The target was a DUF4864 domain-containing protein from an Acidimicrobiaceae bacterium.

Target sequence: MAPTTNPNETVMCIEPYKTAVHERILTQIASLRDGAYEQAREHASESFKSSVDVAGFREIIESGFPFLAENQSVAFGRCRINDGTATVEVRFGEEPAITLVYFLVQSDNRWWIDGASPAVDGLADKIESS

Starting nanobody, numbered sequentially along the chain: QVQLVESGGGLVQAGGSLRLSCAASGSVLLIYAVGWYRQAPGKERELVAAIRLYGSRTYYADSVKGRFTISRDNAKNTVYLQMNSLKPEDTAVYYCAAKLYNDDYLYWGQGTQVTVSS

Nothing was measured at the bench; every structure and outcome here is a computed prediction.

## Mutant 1: position 32

Tyr32Met, in the binder's CDR1, gave a predicted loss against the starting design, which remained the parent. The tyrosine had packed against target Ala124 and hydrogen-bonded to Glu128, whereas the mutant could not be placed reliably. Methionine has no hydroxyl to offer a carboxylate, so the missing bond may have mattered in this parent.

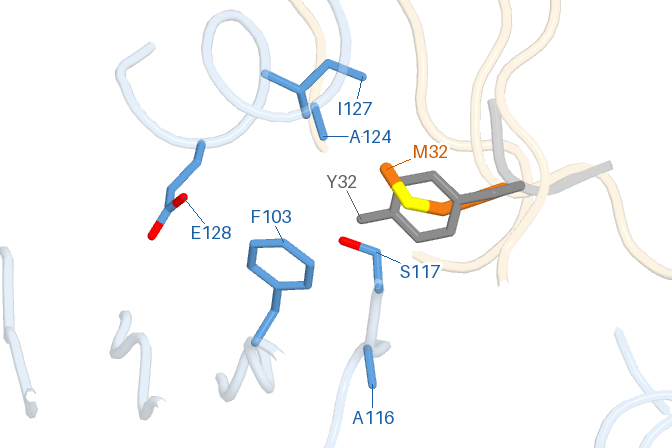
Tyr32Met near target Ser117, Ala124 and Glu128, with the old side chain gray, the new one orange and target residues blue. Throughout, dashed lines are the polar contacts of just the one model drawn; the text goes by what most predictions agree on, which may be fewer bonds.

## Mutant 2: position 99

Lys99Arg, in CDR3, left the modelled interface essentially unchanged. Lysine had rested against target Asp121; arginine formed a salt bridge with it and a hydrogen bond to Ser117. Meanwhile, binder Arg57 stopped packing against target Glu128. The new polar contacts brought no net benefit, and the parent was kept.

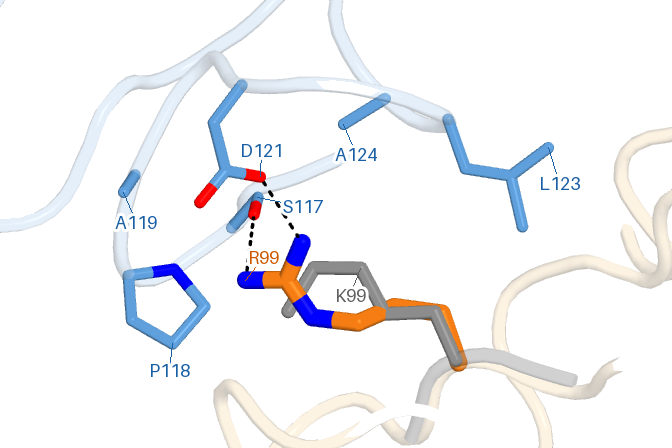
Lys99Arg beside target Ser117 and Asp121.

## Mutant 3: position 106

With Leu106Asp, also in CDR3, the modelled interface deteriorated. Leucine had only grazed target Asp121 and Leu123, and aspartate made no consistent contact. Binder Tyr32 gained packing against target Ser117, and Lys99 went from packing against Asp121 to a salt bridge with it. These shifts did not explain the loss, though a negative charge near an aspartate and a leucine may have been unfavorable. The mutation was dropped.

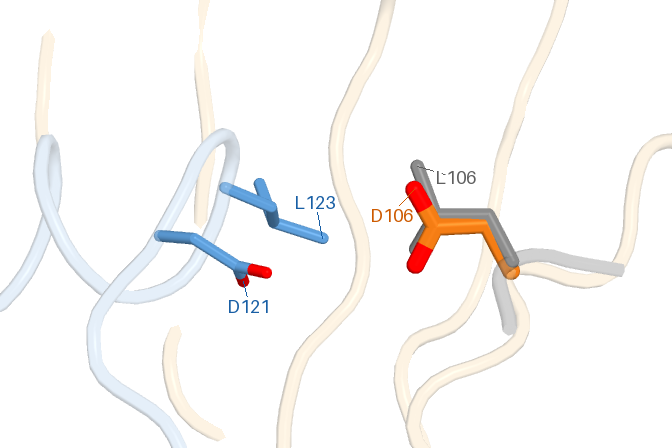
Leu106Asp with target Asp121 and Leu123.

## Mutant 4: positions 55 and 57

Gly55Leu and Arg57Tyr, made together in CDR2, produced a large predicted loss and were discarded. In the parent, the Gly55 backbone hydrogen-bonded to target Ser51 and to the backbone of Ser47. Arg57 formed salt bridges with Asp114 and Glu128 and packed against Ile127 and Glu128. The mutant had no dependable binding position. Leucine may have crowded a close backbone approach, and tyrosine removed a charge that complemented two acids, but the effects could not be separated.

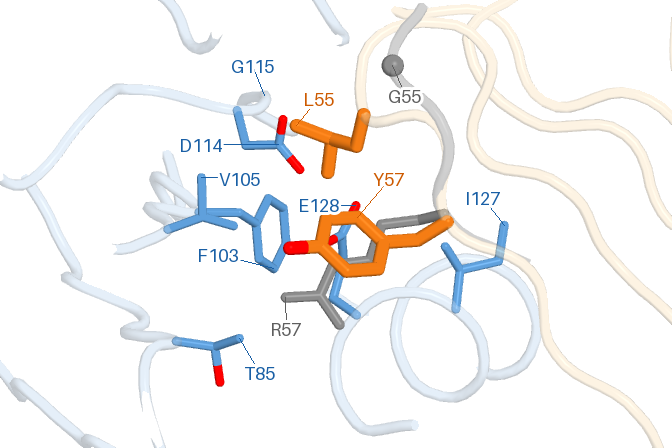
Gly55Leu and Arg57Tyr laid onto the parent's pose, near target Phe103, Asp114, Ile127 and Glu128.

## Mutant 5: position 29

Leu29Asp, in CDR1, made the modelled interface deteriorate sharply. Leucine had packed against Glu59 on a target helix, and with aspartate the model settled on no convincing complex. Replacing a nonpolar contact with a carboxylate beside another carboxylate probably introduced repulsion. The parent kept its leucine.

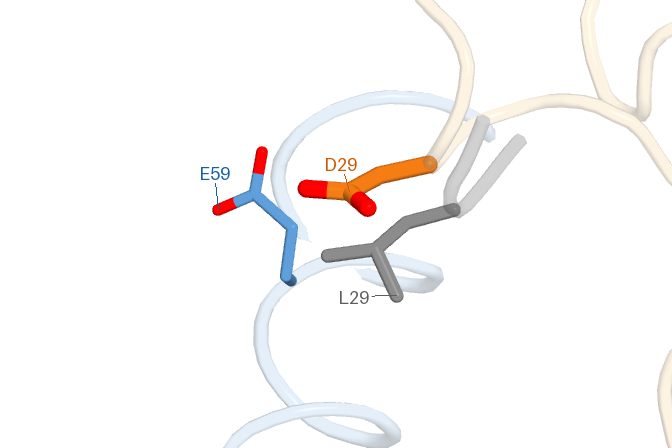
Leu29Asp next to target Glu59.

## Mutant 6: position 57

Arg57Ile alone caused a large predicted loss and was not retained. The arginine's salt bridges to target Asp114 and Glu128, and its packing against Ile127, gave way to an uncertain placement. Like tyrosine in mutant 4, isoleucine is uncharged, and it is also much shorter than arginine. This site appeared to need a long, positively charged hydrogen-bond donor.

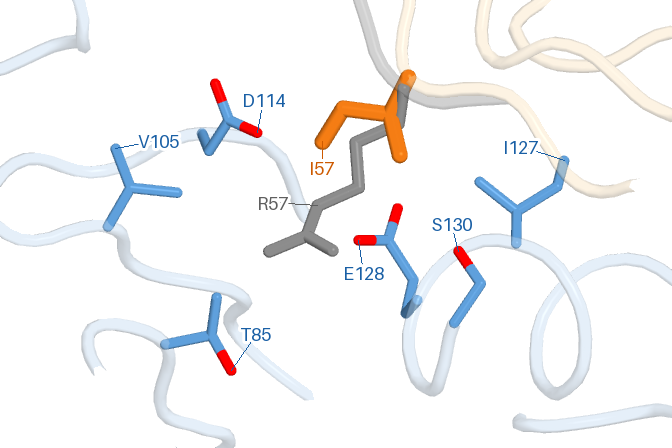
Arg57Ile superimposed on the parent's pose, with target Asp114, Ile127 and Glu128.

## Mutant 7: position 54

The modelled interface deteriorated severely with Tyr54Leu, in CDR2. Tyrosine had nestled against target Phe48, Ser51, Val52 and Ile60, a mostly nonpolar patch, and the leucine mutant found no reliable pose. Hydrophobicity alone seemed insufficient; the reach and flat face of the ring probably mattered. The parent stayed as it was.

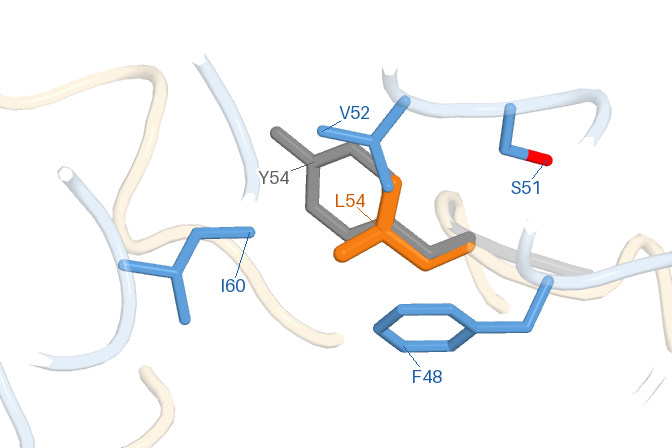
Tyr54Leu among target Phe48, Ser51, Val52 and Ile60.

## Mutant 8: position 33

Ala33Trp, in CDR1, brought a large predicted loss and was set aside. The alanine methyl had touched Leu123 on the helix near the target's C terminus. No trustworthy complex emerged with tryptophan, most likely because its indole could not fit where a methyl already reached the target.

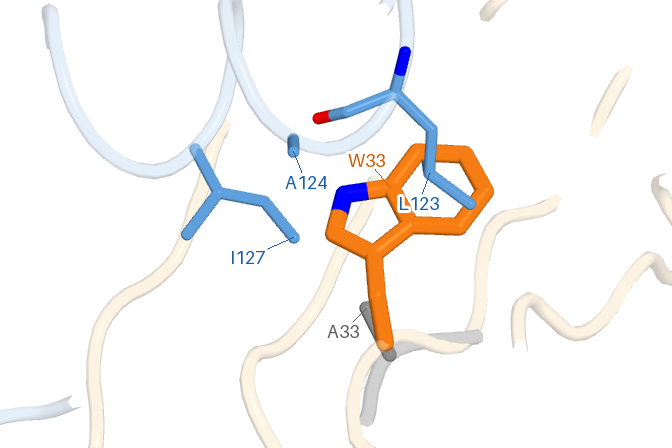
Ala33Trp overlaid on the parent's pose, near target Leu123, Ala124 and Ile127.

## Mutant 9: positions 52 and 58

Arg52Met and Thr58Arg, both in CDR2, together gave a predicted gain, and this mutant became the parent. Arg52 had formed salt bridges with target Asp114 and Glu128; methionine instead packed against Phe103 and Ile127, nonpolar partners suited to its flexible, uncharged chain. Position 58 kept its backbone hydrogen bond to target Ser130, which needs no particular side chain.

Nearby, binder Tyr32 left target Ala124 and Glu128 to pack against Ser117 and Pro118, and Arg57 lost its packing against Glu128. The contacts changed more at position 52 than at 58, but neither mutation was tested alone, so the gain belonged to the pair.

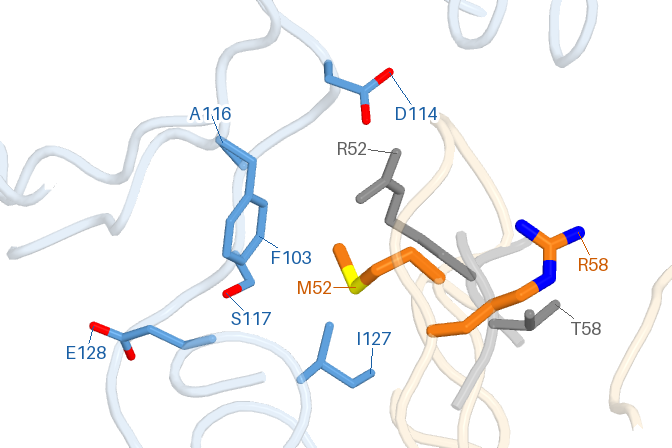
Arg52Met and Thr58Arg with target Phe103, Asp114, Ile127 and Glu128.

## Mutant 10: positions 52 and 106

Combining Met52Arg with Leu106Pro led to a predicted loss, and neither was carried forward. The restored arginine packed against target Phe103 and Ile127, as methionine had, and added a hydrogen bond to Ser117, but did not recover its earlier salt bridges. Neither leucine nor proline at 106 touched the target consistently. An unpaired charge against nonpolar residues, a proline distorting the CDR3 backbone, or both could have been responsible.

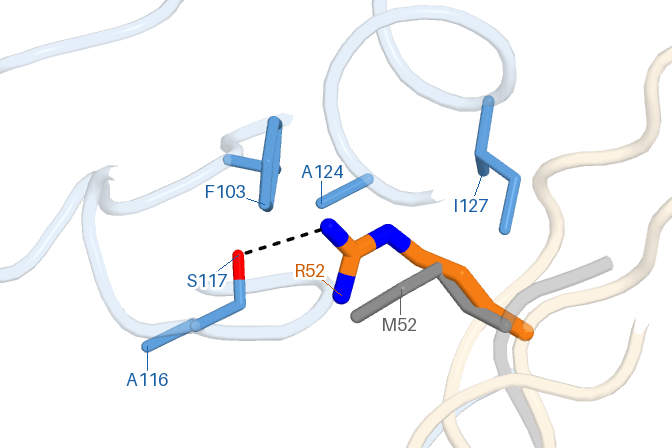
Met52Arg near target Phe103, Ser117 and Ile127.

## Mutant 11: position 55

Gly55Val gave a large predicted loss, so glycine stayed. Its backbone had hydrogen-bonded to target Ser47 and Ser51, while the valine mutant could not be positioned with confidence. Together with mutant 4, this suggested that the loop needed glycine's small size or backbone freedom to lie so close to the target helix.

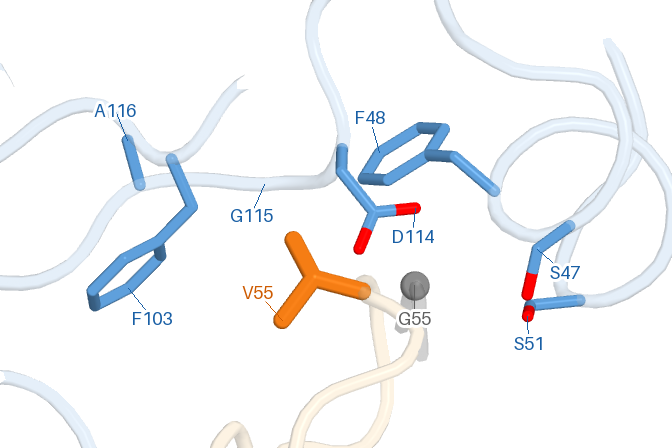
Gly55Val placed on the parent's pose, near target Ser47, Phe48, Ser51 and Asp114.

## Mutant 12: position 32

Tyr32Met, now made alongside Met52 and Arg58, improved the modelled interface and was carried forward. Tyrosine had packed against target Ser117 and Pro118; methionine retained the Ser117 contact. Binder Leu29 gained packing against target Gly56 and Ile60, while binder Gly55 and Asn74 lost hydrogen bonds to target Ser51.

The same mutation had been a predicted loss in mutant 1. In this parent, however, Tyr32 no longer bonded to Glu128, so removing its hydroxyl presumably cost little, and a slimmer side chain may have let CDR1 settle closer.

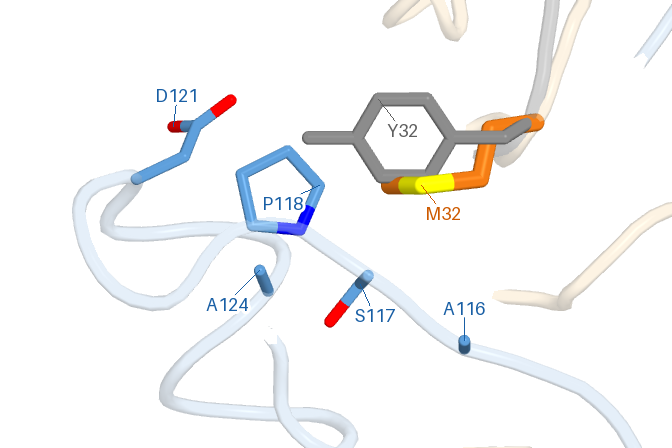
Tyr32Met beside target Ser117, Pro118 and Ala124.

## Mutant 13: position 56

Ser56Lys, in CDR2, caused the modelled interface to deteriorate steeply and was rejected. Serine had hydrogen-bonded to target Asp114 through both its backbone and its hydroxyl, and the lysine mutant lacked a credible pose. Although lysine complements aspartate in charge, it was probably too long to reproduce that short-range geometry.

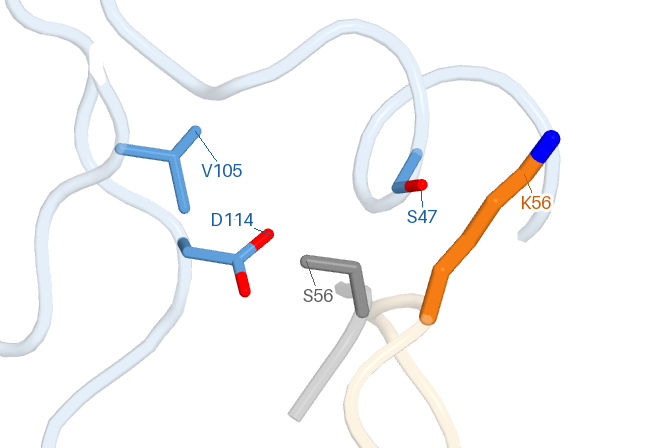
Ser56Lys with target Ser47, Val105 and Asp114.

## Mutant 14: position 54

A large predicted loss followed Tyr54Asn, and the parent was unchanged. The ring had still been packed against target Phe48, Ser51, Val52 and Ile60; with asparagine, the binder's placement was unresolved. Polar asparagine and nonpolar leucine had now both fared badly, pointing to the size and shape of the aromatic ring as the likely requirement.

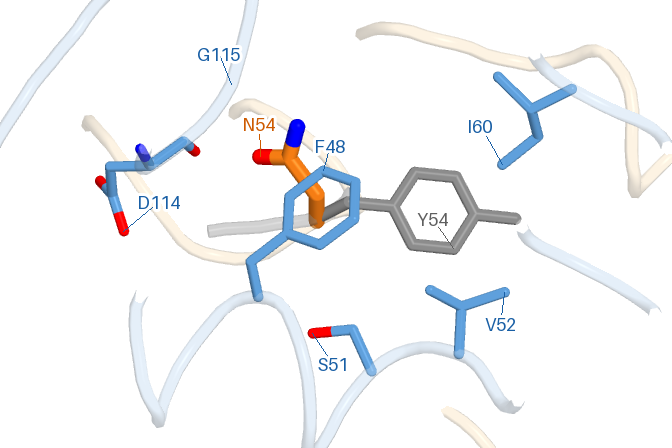
Tyr54Asn laid onto the parent's pose, among target Phe48, Ser51, Val52 and Ile60.

## Mutant 15: position 101

Tyr101Phe, in CDR3, made no appreciable difference to the modelled interface. Both residues packed against target Ile60 and Phe65, suggesting that the ring supplied the contact and the hydroxyl was dispensable. The parent retained tyrosine.

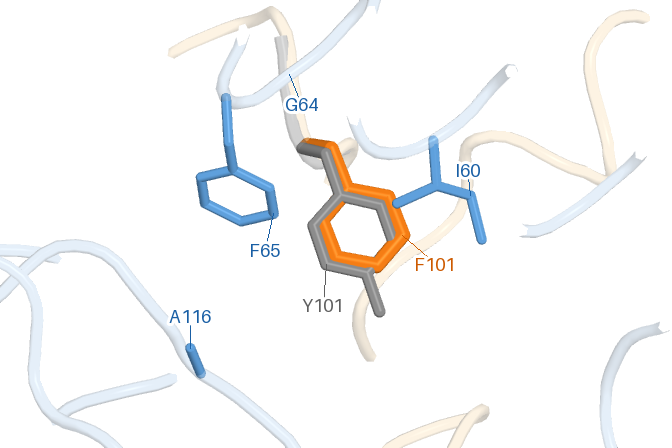
Tyr101Phe against target Ile60 and Phe65.

## Mutant 16: position 29

Leu29Ile produced a predicted gain and was kept. Leucine had packed against target Gly56, Glu59 and Ile60, whereas isoleucine touched only Gly56 and Glu59, so the contacts did not account for the improvement. Unlike aspartate in mutant 5, isoleucine kept the position nonpolar, and its branching near the backbone may have suited the loop or the helix surface.

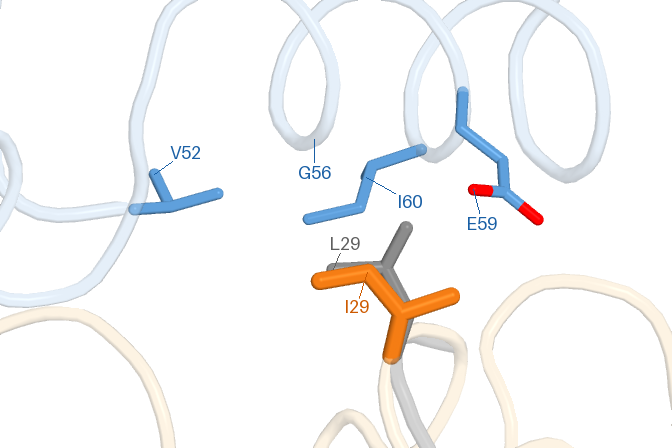
Leu29Ile near target Gly56, Glu59 and Ile60.

## Overall outcome

Mutant 16 was the best design, carrying Leu29Ile, Tyr32Met, Arg52Met and Thr58Arg. It represented a large predicted gain over the starting nanobody, although its interface was modelled with only moderate confidence.

Final sequence: QVQLVESGGGLVQAGGSLRLSCAASGSVILIMAVGWYRQAPGKERELVAAIMLYGSRRYYADSVKGRFTISRDNAKNTVYLQMNSLKPEDTAVYYCAAKLYNDDYLYWGQGTQVTVSS

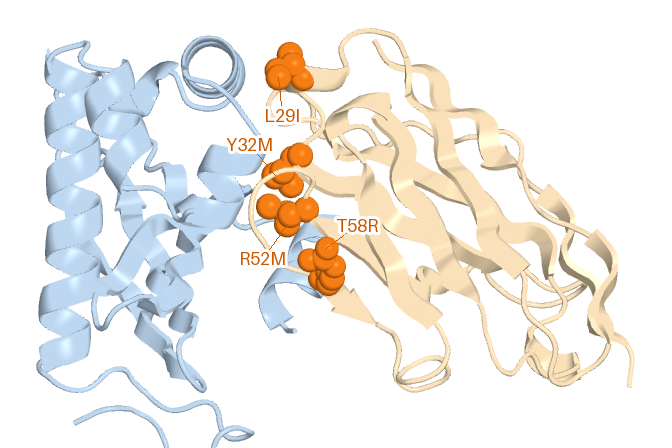
The whole final complex, with the target pale blue, the binder pale orange and side chains that differ from the start as orange spheres.

## What the predictions favored

CDR2 carried much of the modelled interface. The predictions favored tyrosine at binder position 54 against target Phe48, Val52 and Ile60, glycine at 55 beside Ser47, and serine at 56 bonded to Asp114. They also favored arginine at 57, which in the final model packed against Phe103 and bonded to the backbone of Ile127 and Glu128 in place of its initial salt bridges. Met52, against Phe103 and Ile127, was favored as a pair with Arg58.

Around this core, the target suited mostly nonpolar binder side chains: isoleucine at 29 against Gly56 and Glu59, a small alanine at 33 against Leu123, and tyrosine or phenylalanine at 101 against Ile60 and Phe65. Leu106 also packed against Leu123 in the final model. Methionine at 32 helped only in the background where tyrosine had already lost its bond to Glu128.

The predictions argued against added bulk at binder positions 33, 55 and 56, removing the ring at 54 or the arginine at 57, and placing aspartate at 29 or 106, near the target's own acidic residues.